Single replacements in a minibinder against an Arthrobacter hydrolase

A methionine on one of the target's helices stood out in the binding site, as part of a hydrophobic patch beside a strand that offered its backbone for pairing. The target was an alpha/beta hydrolase family protein from Arthrobacter, possibly a single domain of it, and the binder had 80 residues. Every structure described here, and every gain, loss or lack of change, was estimated by computation rather than measured.

Target sequence: MISRSPGNSLEPMGEETVIVGHSFRSSMALLRLAASAPEPLPRGMVLLATPFWGQEDWQAKYALPADFTLPPGLPVFLHHCRDDGTVPFEHLDSYERLLPDAVIRRHETGGHQFEERMDAVAGDMAALGS

Starting design: MSFRGAELVYSDEEIRVYRTPDGEYFAYIAPSGQFPIPFDEPELSEEERIRALVKFARALIRELKKLGFKMEPPKPYSAQ

Modelled complex:
Amino acid sequence: MISRSPGNSLEPMGEETVIVGHSFRSSMALLRLAASAPEPLPRGMVLLATPFWGQEDWQAKYALPADFTLPPGLPVFLHHCRDDGTVPFEHLDSYERLLPDAVIRRHETGGHQFEERMDAVAGDMAALGS
Amino acid sequence: MSFRGAELVYSDEEIRVYRTPDGEYFAYIAPSGQFPIPFDEPELSEEERIRALVKFARALIRELKKLGFKMEPPKPYSAQ
Repeated sequence: MISRSPGNSLEPMGEETVIVGHSFRSSMALLRLAASAPEPLPRGMVLLATPFWGQEDWQAKYALPADFTLPPGLPVFLHHCRDDGTVPFEHLDSYERLLPDAVIRRHETGGHQFEERMDAVAGDMAALGS
Repeated sequence: MSFRGAELVYSDEEIRVYRTPDGEYFAYIAPSGQFPIPFDEPELSEEERIRALVKFARALIRELKKLGFKMEPPKPYSAQ
């Protein structure tokens, strides 16, 4: 099969890197982005089942700043399954409101671990890696 | 996002897992586009984190292969 490469990168970091995060680590990746933009930025981010902190029982110390916006031109995909029993699906609605430039992927099933849903995740990764 | 100073803690033909000095873990795969996959559950042991990351990365590799990607051995990770 044909290998797809964005180029001959000497570094697996920065522009040639696609960040895939899950659950707590997804929210930490966003918090790191908010605290200081990495240099260079990743090629894009695919974030799964991401908690939206600072509301109800979700600790405020992990919350993104209310005025946070994504760096211009950074593709960010946020995926969540309606049947997630760990992070309520409604957190995705909060991200859609905070981050209007993010791409939102709503799934009916897959749970917190994205069982039988990794095809959608890989699709977004592949689009970033082409 | 720089993963400078990361230490290799797992390696096979398609997947490498690194630990940063901050105690973060990521999987690195090379379908000719490097995909660090930061994955961390706060209460897991190192062995459990590695196992979870490898399982996650393997599932992604399976789907990428269906999309036509050919997996190559990951190059050694190096932050400049």

The methionine was target M118. In the starting design, binder helix 1 covered it and the nearby V121, A122 and M125, while binder strand 4 ran along target residues T17 to H22. Binder D22, E24 and D40 formed salt bridges in the region of target R25 and R32. Each step made one replacement in the best design so far and was compared with that design.

Step 1. With G68I made, recognition of the target was predicted to deteriorate sharply. Binder G68 sat in the loop just after helix 1 and had no lasting contact with the target. With isoleucine there, the binder could not be placed reliably. Glycine can adopt backbone angles that a branched residue cannot, so the replacement may have distorted the turn between binder L67 and F69, both of which touched the target. Glycine was retained.

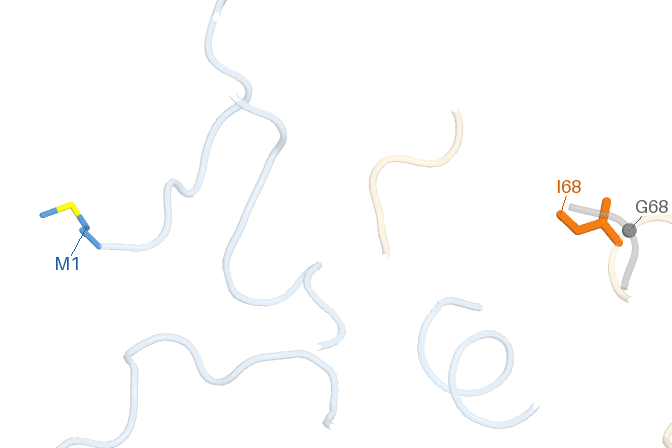
G68I is shown with target M1, with the old side chain in gray, the new one in orange and target residues in blue, as in all the close-ups. Throughout, dashed lines are the polar contacts of just the one model drawn; the description keeps to bonds found in a majority of the models.

Step 2. The binder carrying Q80R was expected to track the best design so far closely. Neither glutamine nor arginine at this last position of the binder held on to the target. The pose shifted, bringing binder F35 against target V20, while binder M1, F3 and E24 lost their links to target P40, M13 and R32, respectively. These changes apparently mattered little in sum, and the replacement was not kept.

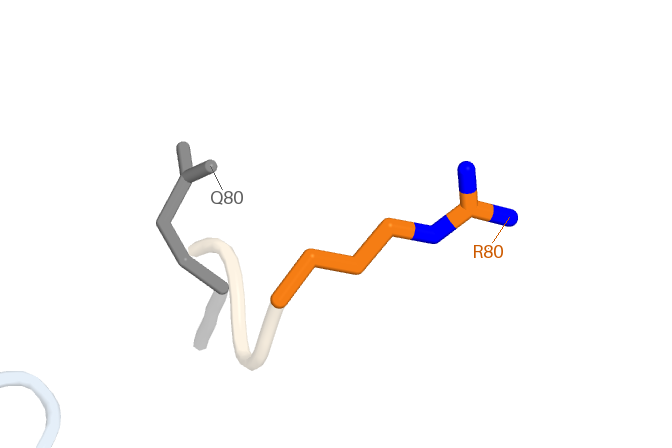
Q80R is shown with the old binder laid onto the new pose and no target residue near enough to draw.

Step 3. For L60R, the predicted effect on binding was a severe impairment. Binder L60, on helix 1, had nestled among target M118, V121, A122 and M125. The arginine variant had no dependable placement on the target. The likely cause was the cost of burying a charged group in a hydrophobic patch that offered it no partner. Leucine stayed.

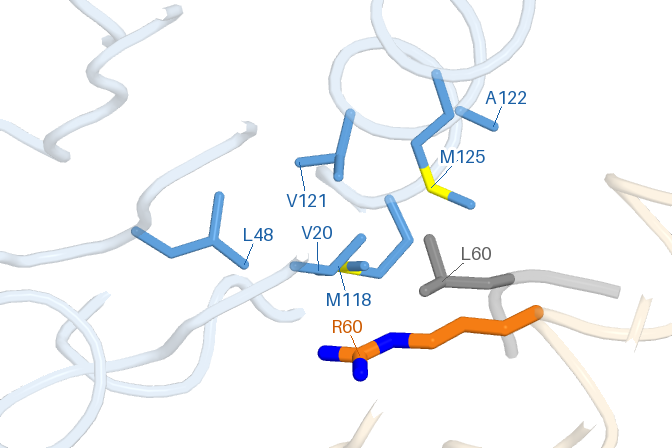
L60R is shown with target V20, L48, M118, V121, A122 and M125.

Step 4. When A79H was made, modelled recognition continued essentially unaltered. Binder A79, in the C-terminal tail, had only grazed target E11, and histidine made no persistent contact. The pose moved, binder D40 met target F24, and binder M1, F3 and E24 lost the same interactions as in step 2. The end of the tail thus seemed to contribute little, and the replacement was dropped.

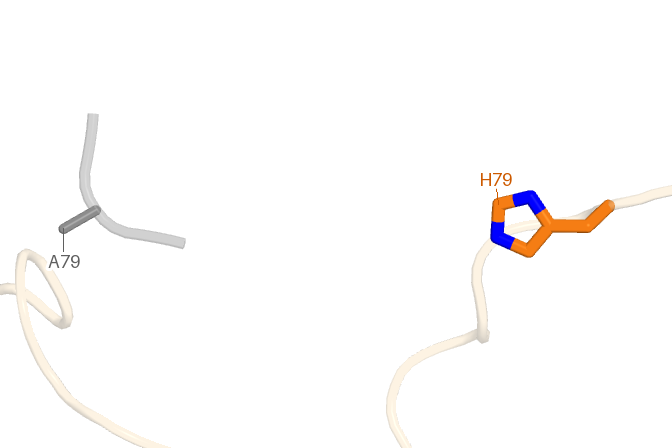
A79H is shown with the old binder superposed on the new pose and no target residue within drawing range.

Step 5. With P38L included, the binder was predicted to outbind the best design so far. Binder P38, in strand 4, had rested against target I19 and V20. Leucine kept the contact with I19 and formed backbone hydrogen bonds with target V20 and H22. Proline has no amide hydrogen to donate, so removing it probably allowed the two strands to pair over a longer stretch, while leucine still supplied a hydrophobic side chain. P38L was carried forward.

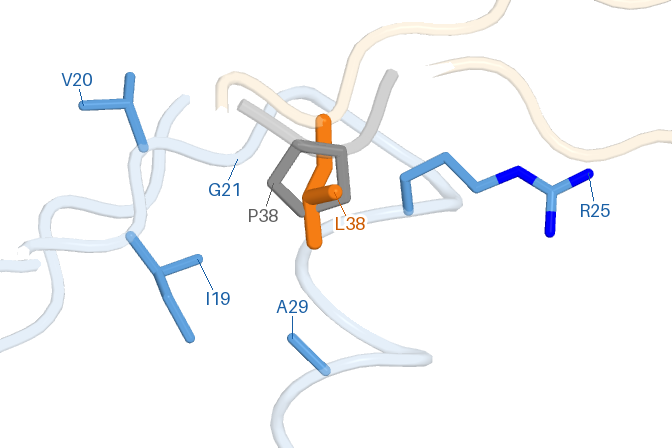
P38L is shown with target I19, V20, G21, R25 and A29.

Step 6. The computed verdict on K75Q was a probable impairment of binding. Binder K75, in the C-terminal loop, had lightly brushed target S9 and E11, whereas glutamine stayed out of steady contact. The pose shifted and binder F35 reached target G129. Binder E24 lost its salt bridge to target R32, although binder R49 also moved away from the like charge of target R25. A weak attraction to E11 may have been lost in this design, but these mixed changes did not clearly explain the result. Lysine was retained.

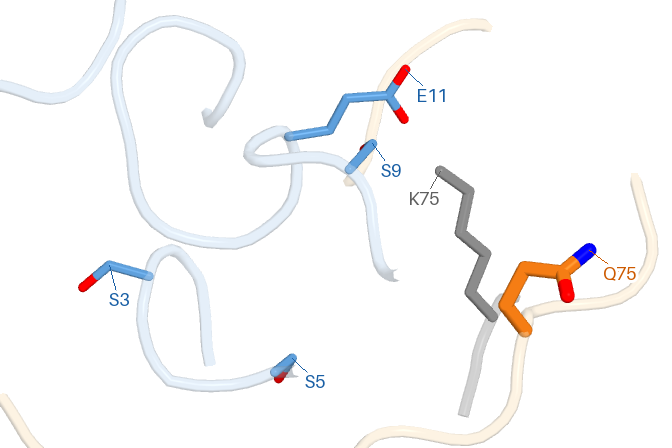
K75Q is shown with target S3, S5, S9 and E11.

Step 7. Once Y28R was made, predicted recognition deteriorated. Binder Y28, in strand 3, had leaned on E11 and P12 in a target loop. Arginine made no stable contact, even with the acidic E11. The replacement appeared to give up a nonpolar contact without providing another, and it was discarded.

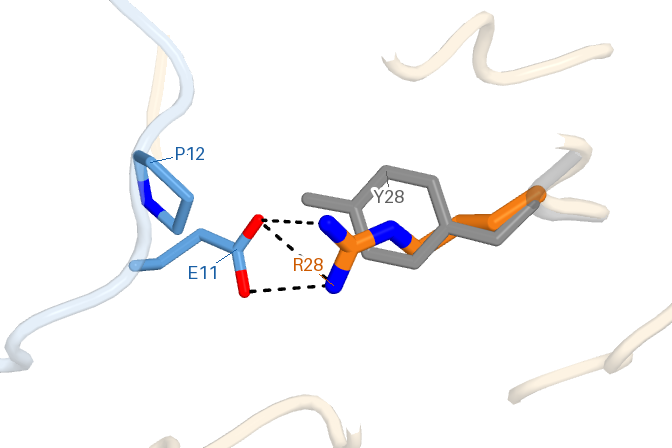
Y28R is shown with target E11 and P12.

Step 8. The binder carrying Y28I was expected to bind more tightly than the best design so far. Isoleucine exchanged the tyrosine's contacts with target E11 and P12 for one with target M13. The pose shifted so that binder P36 also met M13, and binder R49 no longer lay close to target R25. Taken with step 7, this suggested that a compact hydrophobic residue, well suited to a strand, could engage the target loop where a long charged one could not. Relief of charge repulsion may also have helped. Y28I was carried forward.

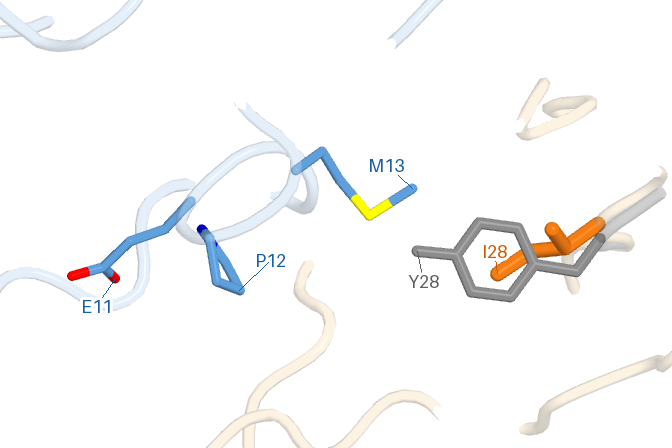
Y28I is shown with target E11, P12 and M13.

Step 9. For Q34K, the prediction was a large loss of binding. Binder Q34, in the loop leading into strand 4, had only skimmed target E16, T17 and V18. Lysine did the same and also skimmed target G129. In the shifted pose, binder L60 gained contact with target A122, and binder P36 lost contact with target I19. A positive charge may have been unwelcome at the start of the paired strands, but the contacts did not account for so large an effect. Glutamine stayed.

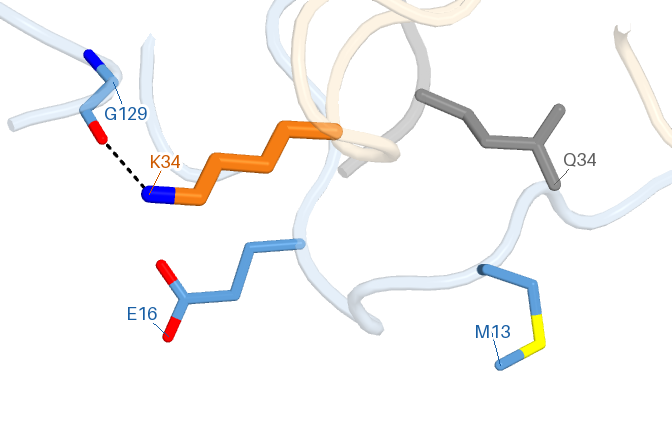
Q34K is shown with target M13, E16 and G129.

Step 10. With F39K made, recognition was predicted to improve. Binder F39, in strand 4, had lain against target H22. Lysine preserved that contact and added a hydrogen bond to target Q113. Its aliphatic stem could evidently stand in for the ring, while its amino group reached a polar partner that phenylalanine could not use. F39K was carried forward.

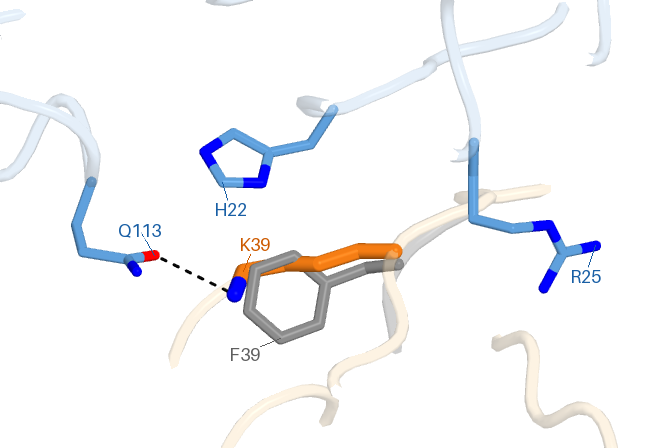
F39K is shown with target H22, R25 and Q113.

Step 11. With L64P included, the binder was expected to underperform the best design so far. Binder L64, on helix 1, had covered target A122 and M125, whereas proline touched D119 and A122. The pose shifted, and binder Q34, F35 and I37 gained contacts around target E16 and V20. However, binder S32 and E41 lost hydrogen bonds to target G129 and Q113, respectively, and binder E63 left target D119. Proline probably strained the helix as well as giving up the hydrophobic contact with M125. Leucine was retained.

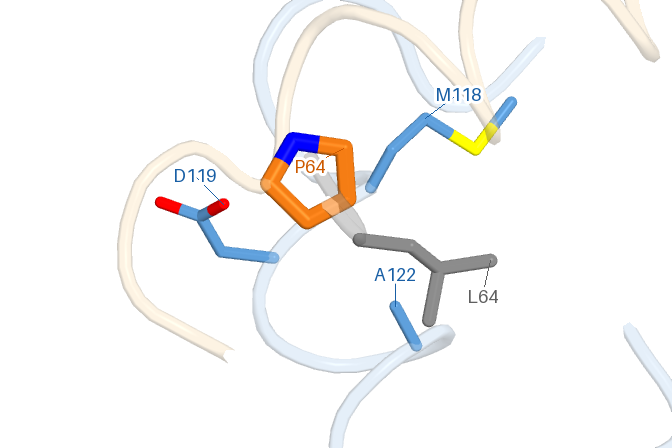
L64P is shown with target M118, D119 and A122, with the old binder laid onto the new pose.

Step 12. The computed effect of F56V on binding was probably neutral. Binder F56, on helix 1, had spanned target H22, L48 and M118, and the smaller valine reached only M118. This suggested that hydrophobic contact with the methionine was sufficient here and that the ring's longer reach added little. The replacement was not adopted.

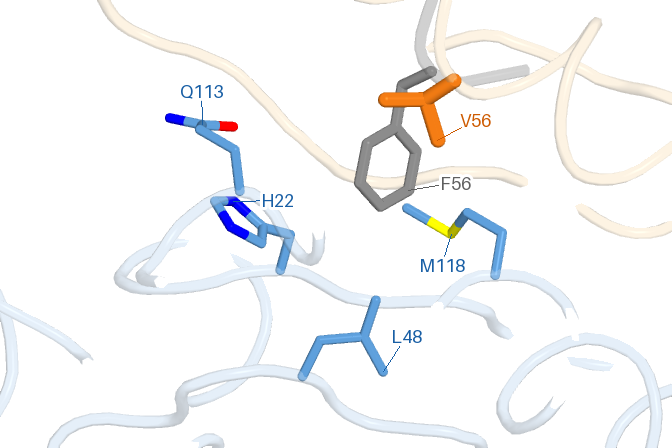
F56V is shown with target H22, L48, Q113 and M118.

Step 13. When Q34M was made, predicted recognition remained about the same. In the best design so far, binder Q34 now formed a backbone hydrogen bond with target V18. Methionine kept it, added a backbone bond with target E16 and touched target M13. The extra contacts brought no evident benefit, but they showed that a neutral side chain of similar length could be accommodated. Glutamine remained.

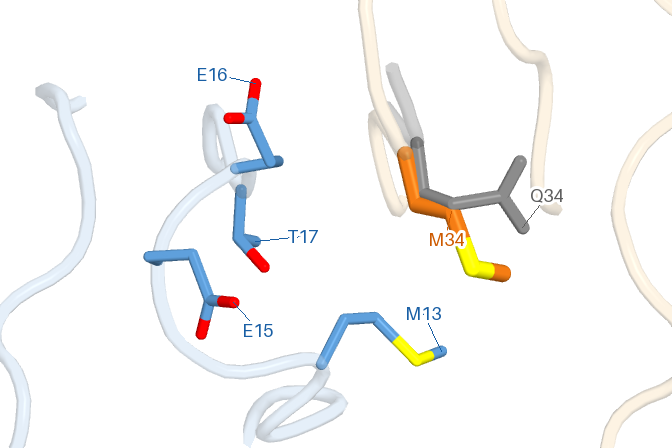
Q34M is shown with target M13, E15, E16 and T17.

Step 14. The binder carrying Q34R was predicted to fall short of the best design so far. Arginine preserved the backbone bond with target V18, but nearby binder S32 lost its hydrogen bond to the backbone of target G129. Both basic residues tried at position 34 had fared poorly while methionine was tolerated, which pointed to positive charge as the liability. The contacts did not reveal why, particularly with the acidic target E16 close by. The replacement was discarded.

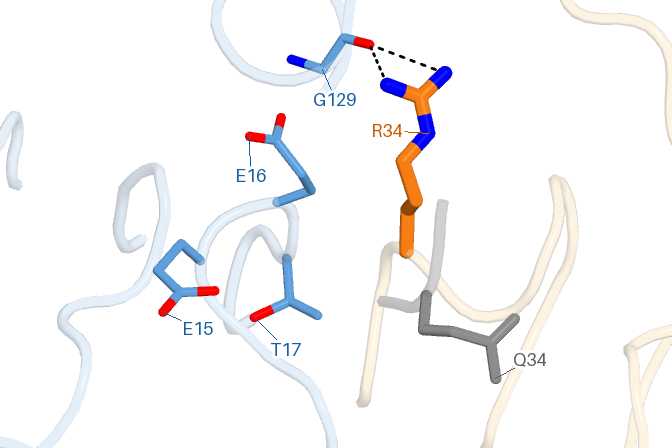
Q34R is shown with target E15, E16, T17 and G129.

Step 15. For K75P, the modelled result was little change in binding. By this stage binder K75 had no regular contact with the target, and proline had none either. Elsewhere, binder M1 parted from target R32. The contrast with step 6 may have arisen because the lysine no longer touched the target, so its removal cost little. The replacement was not kept.

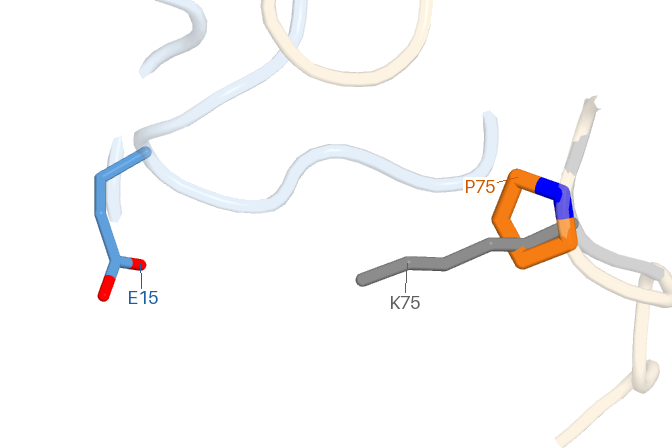
K75P is shown with target E15.

Step 16. With K39R made, recognition was expected to continue much as before. Arginine in binder strand 4 reproduced both the lysine's contact with target H22 and its hydrogen bond to target Q113. Either long side chain with a donor at its tip seemed to serve, and lysine was left in place.

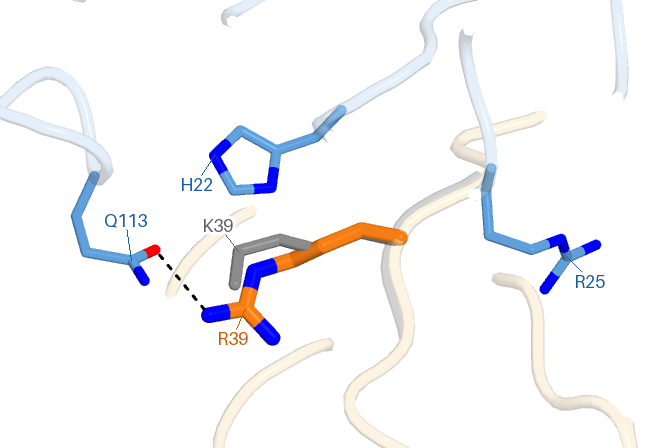
K39R is shown with target H22, R25 and Q113.

The best design overall was the one reached in step 10, which combined P38L, Y28I and F39K. It was predicted to bind far better than the starting design, and its interface was modelled with confidence.

Final design: MSFRGAELVYSDEEIRVYRTPDGEYFAIIAPSGQFPILKDEPELSEEERIRALVKFARALIRELKKLGFKMEPPKPYSAQ

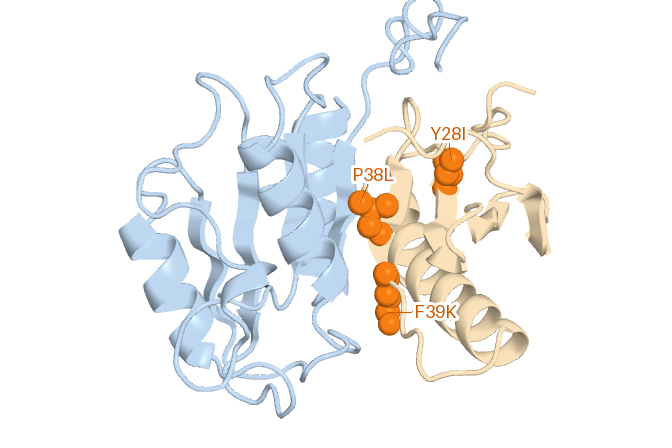
The whole final complex is shown with the target in pale blue, the binder in pale orange and the side chains that differ from the start as orange spheres.

The predictions favored a binder that paired with the target's strand and covered the neighboring helix. Binder positions 34, 36 and 38 carried the backbone bonds to target V18, V20 and H22, and position 38 did better with leucine than with proline. Binder F35 lay against target V18, M125 and G129. Position 39 favored lysine or arginine, able to rest on H22 and reach Q113. Position 28 favored isoleucine over tyrosine or arginine, although its contact with target M13 did not persist in the final model.

On the helical side, the predictions favored leucines at binder positions 60 and 64 against target M118, V121, A122 and M125, with either phenylalanine or valine at position 56. Binder E24 and D40 faced target R25 in the final model but were never varied. The predictions argued against a charge at position 60, a basic residue at 34, proline at 64 and a bulky substitute for G68, while the replacements at the last two positions of the tail made little difference.